Designing a minibinder against a CENP-V/GFA domain-containing protein

The target is a CENP-V/GFA domain-containing protein from Paraperlucidibaca.

Target sequence: MTQHHAACRCGQVQIHFSQAPRFQLICHCQDCRAASGQAFLAGAFFAHESQAIIGRTRQESATGGSGKPKHSHFCAACGDFMYVEVCALPGVMAVNGAALQAPFVFTPEAHVWLSQALPEMPISDGLPTYAGPPPFALVKKAL

Starting binder: GSIEEEKEEILREIRRMKRRAKKINPTGGHILAMYERKVRRARSREQFRALLEVAREQYRRYVR

The predicted pose of the binder on its target:
Amino acid sequence: MTQHHAACRCGQVQIHFSQAPRFQLICHCQDCRAASGQAFLAGAFFAHESQAIIGRTRQESATGGSGKPKHSHFCAACGDFMYVEVCALPGVMAVNGAALQAPFVFTPEAHVWLSQALPEMPISDGLPTYAGPPPFALVKKAL
Amino acid sequence: GSIEEEKEEILREIRRMKRRAKKINPTGGHILAMYERKVRRARSREQFRALLEVAREQYRRYVR
């Protein structure tokens, strides 16, 4: 059984996952950059059913690039960004790679929402790139 | 050394990796910046030693 663990910097929010992430992506969308405070979100997408959350989170909602809602979740105490639920991608939660604890190794499969990337963000890692959302074939495998 | 001294040594190594990765593979540079932040937050030798090992693995992926 693979066990993965995310925690905020203050330790009050802990999330345990009973399954490996279904896929991992680098998301360049403006909302993810704002929520994480990073040049992009290193996102690991876990099955929503595989999580067990301890501690209190605070939710912020917005309309995603698809027109469907996004729900970002932060530690209620320290404000660390923990995960986002993108309603266009049902059944998974995108966990902030910064919150995932060692020995987890972030291994992205693609860059998405490059249309919203920071200026002069050259991609030289050889991964597939998409101006918008991940392709259905990738998302379908997560279900 | 002290916990703080070991932590600072680890941070110096990750910063060097980050700077080199940014020149070769900017995505890798930003990933290593994430590990630099994780080490700053870590409170135990076990935590920042584990983070260093993962950061080294990430570096090898992005800088060949």

Every structure and outcome here comes from computer prediction, and none has been measured in an assay.

1. R41, in the binder's second helix, forms a salt bridge with target D80 and rests against the like-charged target R9. What does R41K do to this arrangement? The mutant is predicted to bind worse. Lysine still meets R9 but loses the salt bridge, perhaps because it is shorter than arginine. The starting design remains the template, the best design so far, on which each new mutant is built.

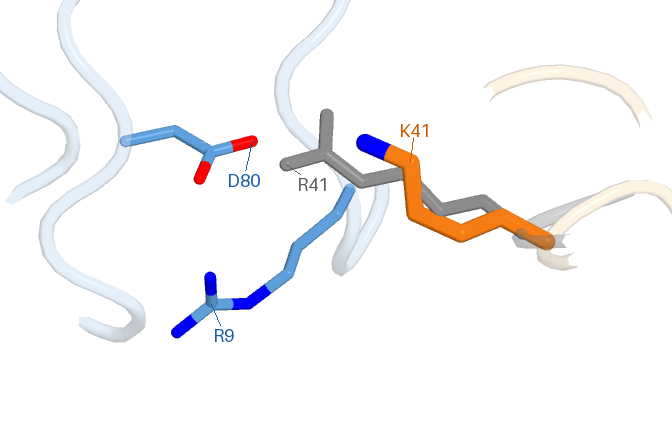
R41K beside target R9 and D80, with the old side chain in gray, the new one in orange and target residues in blue. Only one of the repeated predictions is pictured each time, with dashes for its possible hydrogen bonds; only those that persist from model to model count as bonds in the text.

2. Y35, also in the second helix, only grazes target F104, V105 and F106. How does leucine serve here, in Y35L? Predicted binding is far worse, and no reliable binding position emerges. Such light contacts do not explain the loss, though the ring may help shape the binder's face.

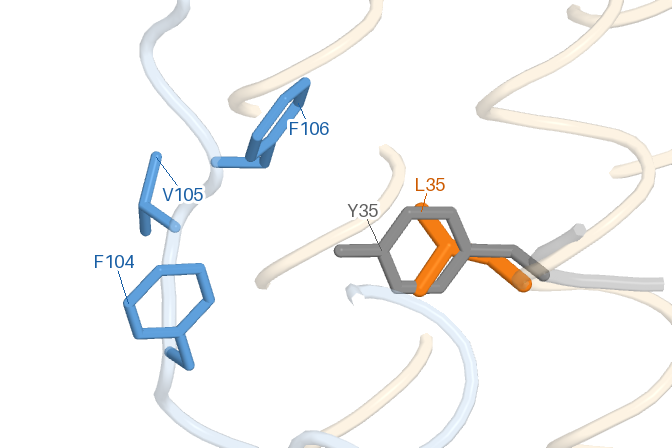
Y35L near target F104, V105 and F106.

3. In the third helix, binder E57 lies against target V105. What follows when E57K reverses its charge? This mutant is predicted to bind better and becomes the template. Lysine only brushes V105, so closer packing is not the explanation. A positive charge may suit the surroundings, but the contacts leave the cause open.

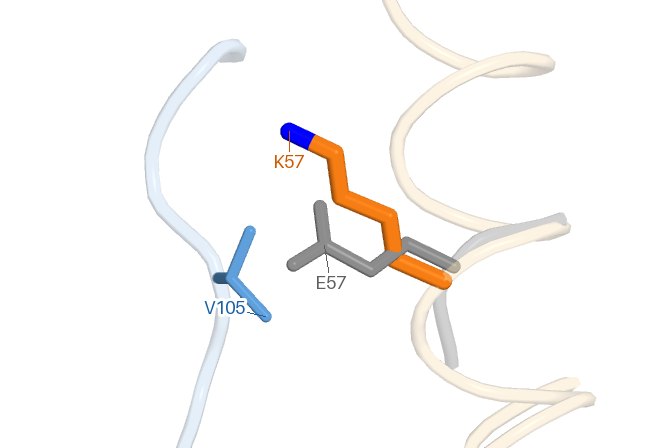
E57K next to target V105.

4. Farther along that helix, binder R61 rests on target T107. How does an aromatic ring fare, in R61F? The mutant is predicted to bind far worse. The binder docks differently, with F61 against target Q38. A rigid, nonpolar ring may be a poor substitute for a flexible, charged chain beside threonine.

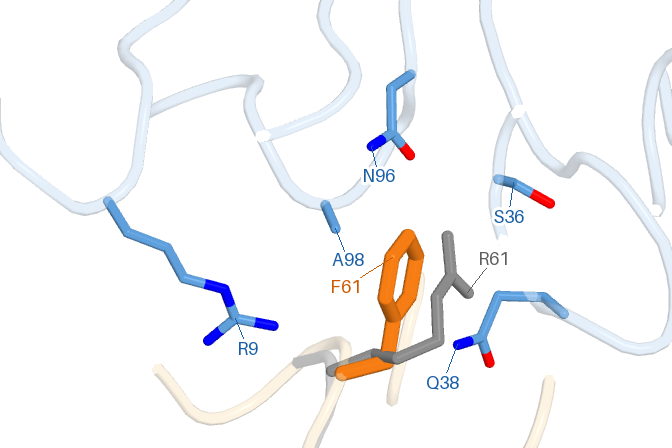
R61F with the old binder laid onto the new pose, near target R9, S36, Q38, N96 and A98.

5. K38, in the binder's second helix, touches target A98 and hydrogen-bonds to the backbone of G97, A98 and L100. What happens with K38Y? Binding is predicted to be far worse. The binder shifts, placing Y38 against target M121, P122 and I123. Lysine's amino group suits the backbone oxygens at the end of a target helix, and tyrosine probably cannot serve them in the same way.

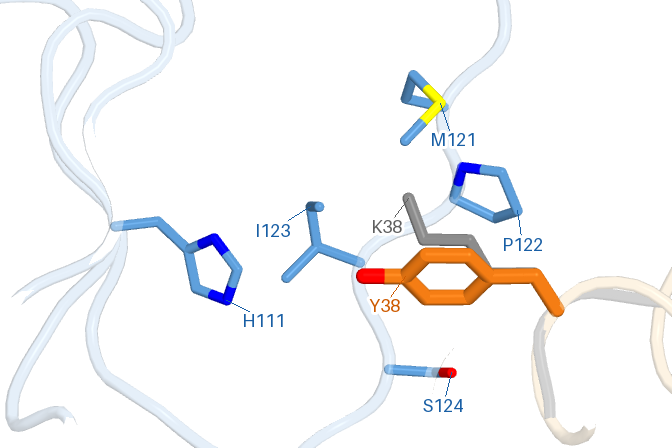
K38Y with the old binder laid onto the new pose, near target H111 and M121 through S124.

6. R61N puts a short polar side chain where the template's arginine meets target T107. What is the effect? The mutant is predicted to bind worse. Asparagine keeps no lasting contact with the target, probably because it lacks the reach.

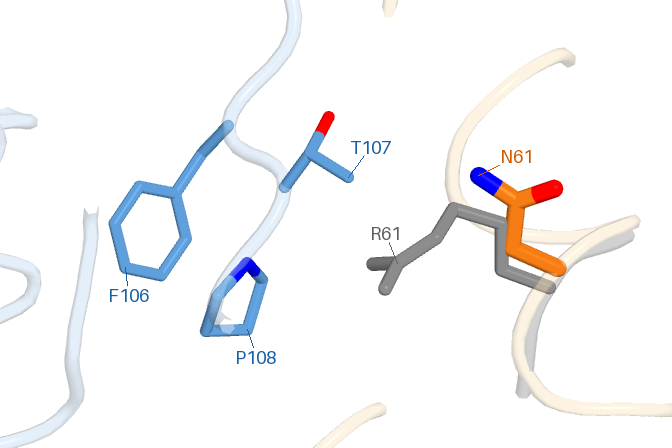
R61N near target F106, T107 and P108.

7. K38F offers a purely nonpolar ring in place of the lysine that bonds to the target backbone at G97, A98 and L100. How does the site respond? Far worse binding is predicted, with no dependable placement of the binder. Phenylalanine cannot donate those hydrogen bonds, and together with the tyrosine result this suggests the site needs a slender, charged donor.

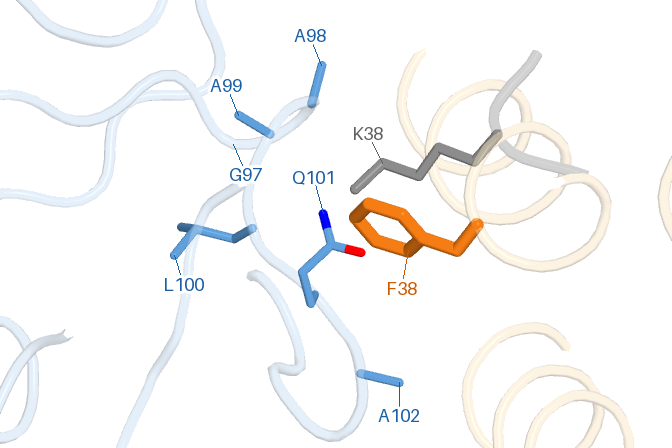
K38F beside target G97 through A102.

8. I24, in the binder's first helix, hydrogen-bonds through its backbone to target S124. What does removing the side chain with I24G do? Predicted binding stays about the same. Glycine keeps the bond, which needs no side chain, and the template retains isoleucine.

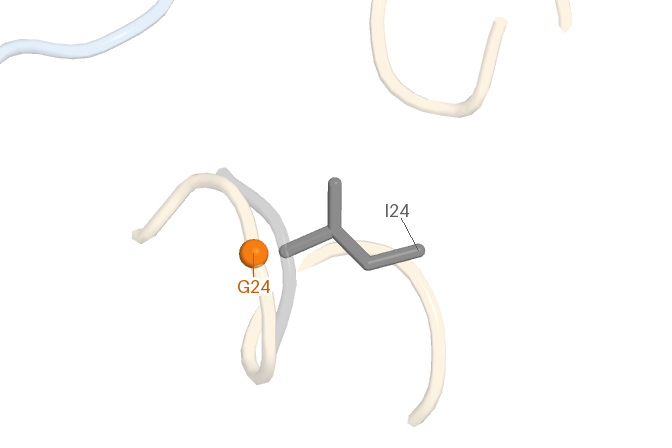
I24G, with no target residue close enough to be drawn.

9. The template's Y35 lightly touches target F104 and F106. What comes of trimming it with Y35A? The mutant is predicted to bind worse, though the drop is smaller than with leucine. Alanine has no steady target contact. Binder K57 settles onto target V105, but M34 leaves target G97 and K38 loses its bond to target A98. The ring may therefore help position its neighbors.

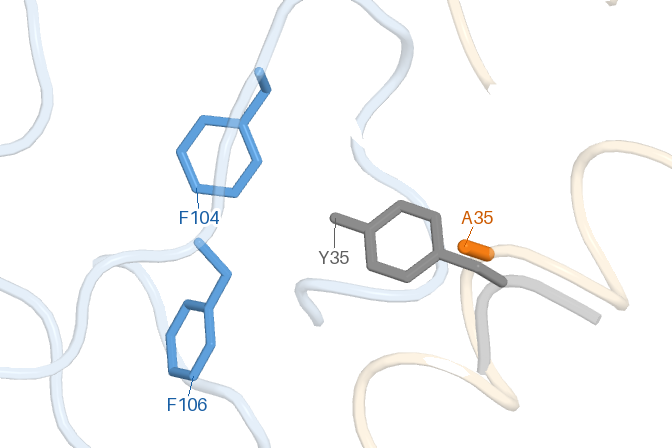
Y35A near target F104 and F106.

10. In the current template, R41 lies against target R9 without its earlier salt bridge. What does the opposite charge bring, in R41E? The prediction is essentially unchanged, and arginine stays. Glutamate still touches R9, while binder R37 loses a hydrogen bond to target Q38, and binder K38 loses its bond to G97 and its packing on A98. Relief of charge repulsion may offset those losses.

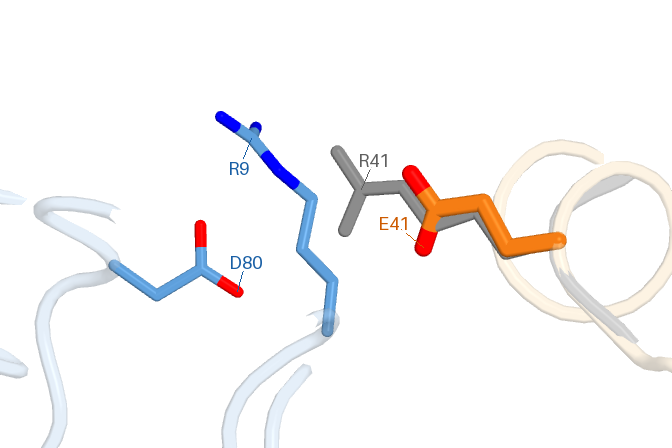
R41E beside target R9 and D80.

11. E13, in the binder's first helix, has no regular contact with the target. Does E13A make a difference? The mutant is predicted to bind about as well as the template and is not carried forward. Alanine makes no steady contact either, as expected for a position away from the interface.

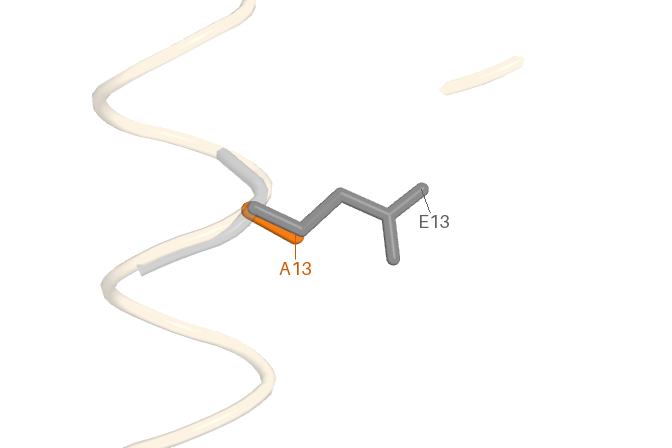
E13A, with no target residue near enough to show.

12. Q58, in the binder's third helix, hydrogen-bonds to the backbone of target F106. What is the result of Q58P? Predicted binding is worse. Proline merely skims target V105, and binder R61 leaves target T107, although Y35 gains a bond to the F106 backbone and K57 packs against V105. Proline lacks a backbone NH and probably disturbs the helix.

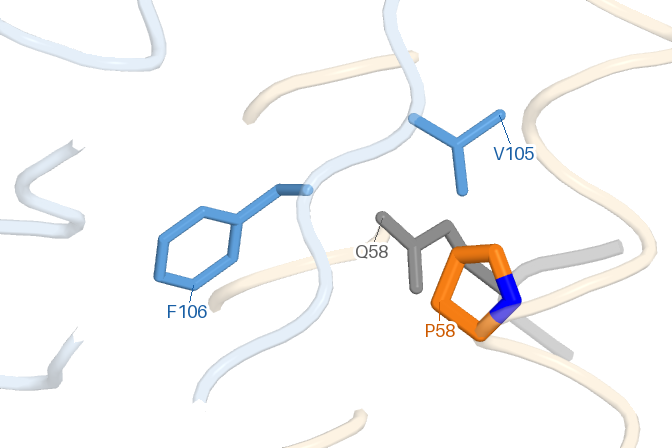
Q58P near target V105 and F106.

13. P26, at the start of the binder's second helix, sits against target P122. What does P26L change? The mutant is predicted to bind better, and it takes over as the template. Leucine reaches both M121 and P122 on the target, likely covering more of this nonpolar patch. Binder R61 loses touch with T107, so that contact appears dispensable.

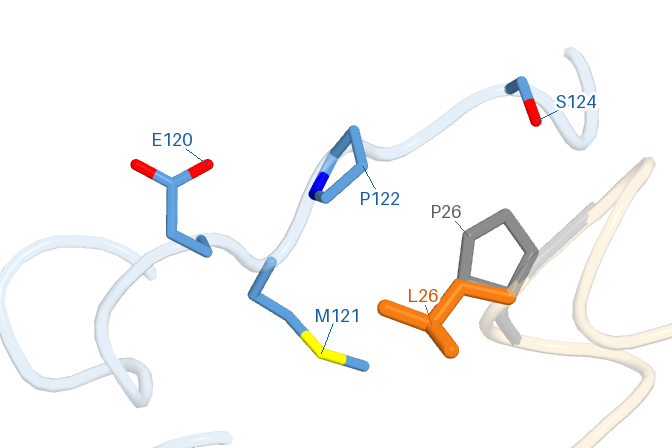
P26L beside target E120, M121, P122 and S124.

14. Binder L26 now covers target M121 and P122. How does the larger ring of L26Y compare? It is predicted to bind worse, so leucine stays. Tyrosine touches the same residues, but binder H30 loses its contact with M121. The extra bulk may crowd the patch they share.

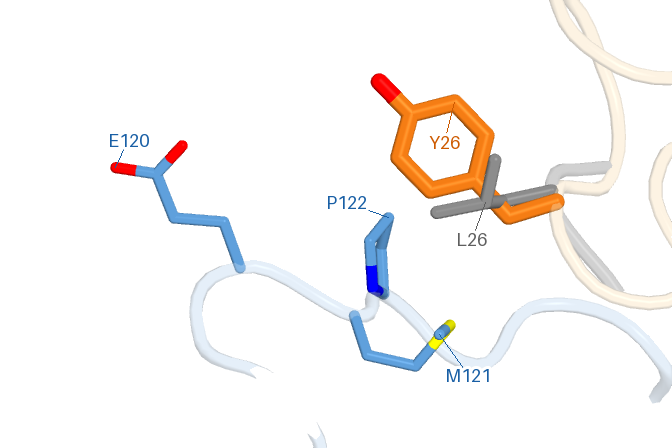
L26Y beside target E120, M121 and P122.

15. The template still has Q58 bonded to the backbone of target F106. What happens when Q58F replaces the amide with a ring? Better binding is predicted, and this mutant becomes the template. F58 packs against F106, binder Y35 bonds to that residue's backbone, and binder V54 gains target A102 and F104. Binder N25 leaves target D125, and K38 gives up its G97 bond and A98 packing. Aromatic packing, with Y35 taking over the hydrogen bond, probably outweighs these losses.

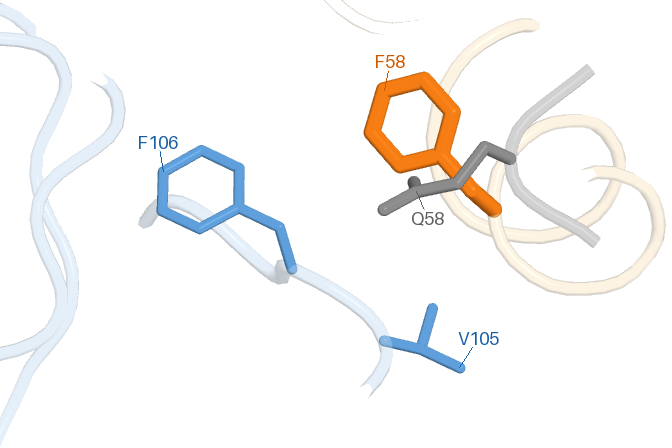
Q58F next to target V105 and F106.

16. I31, in the binder's second helix, nestles against target F40 and F106. How is a carboxylate received there, in I31E? The mutant is predicted to bind far worse, and no convincing complex forms. Burying a charge against these nonpolar rings is likely to be costly.

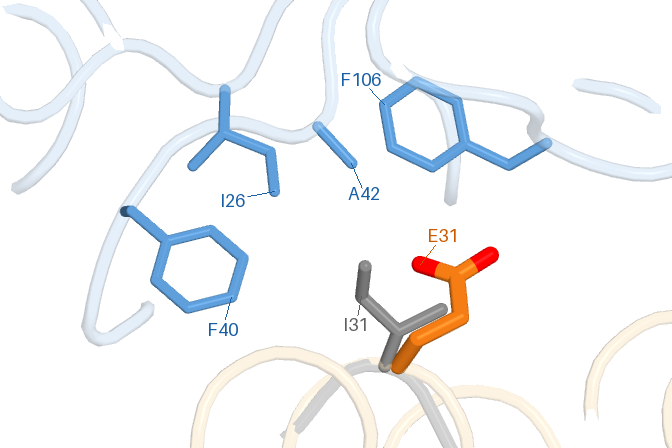
I31E laid onto the earlier design's pose, near target I26, F40, A42 and F106.

17. Binder F58 packs against target F106. What does a flexible nonpolar chain do here, in F58M? The prediction is for far worse binding. Methionine only grazes V105 and F106. Binder I24 loses its bond to S124, V54 leaves F104 and K57 leaves V105, although M34, R37 and K38 regain contacts with target A42, Q38 and G97, respectively. The position seems to need a ring's shape as well as nonpolar character.

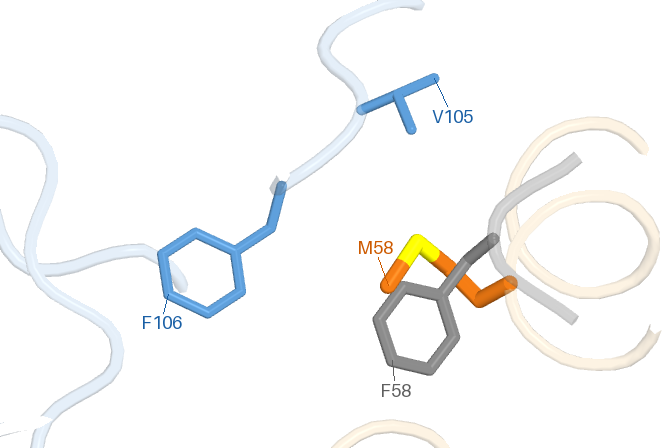
F58M next to target V105 and F106.

The best design overall carries P26L, E57K and Q58F. It is predicted to bind far better than the starting design, with a confidently modelled interface.

Final binder: GSIEEEKEEILREIRRMKRRAKKINLTGGHILAMYERKVRRARSREQFRALLEVARKFYRRYVR

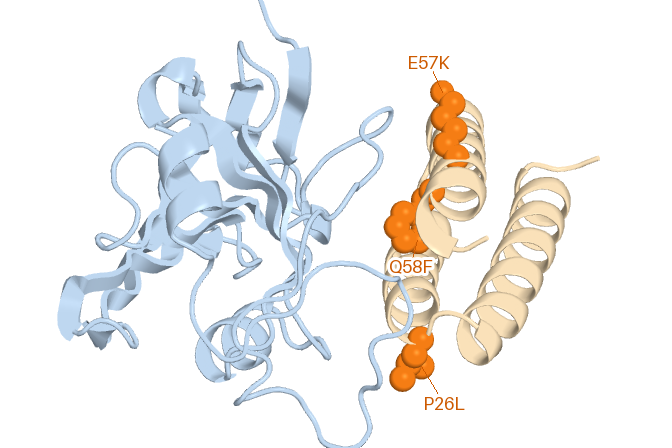
The whole final complex, with the target in pale blue, the binder in pale orange and the side chains that differ from the start as orange spheres.

The predictions favor a binder whose second and third helices cover the target's nonpolar surface. Around target F40 and F106, that means a hydrophobic residue at binder position 31 and phenylalanine at 58, with Y35 bonding to the F106 backbone. Target M121 and P122 suit leucine at 26 better than proline or tyrosine. The target backbone at A98 and L100 favors lysine at 38, and lysine is preferred to glutamate at 57, for reasons that remain unclear.

Other contacts are modelled but untested by edits: binder T27 and H30 on target F40, M34 on G97 and A98, V54 along A102 to V105, and Y62 on P108 and D125. Binder positions 13 and 24 appear tolerant, while the preference at 41 seems to depend on its surroundings.

The predictions argue against a negative charge at 31, aromatic rings at 38, leucine or alanine at 35, proline or methionine at 58, and replacing R61 with phenylalanine or asparagine.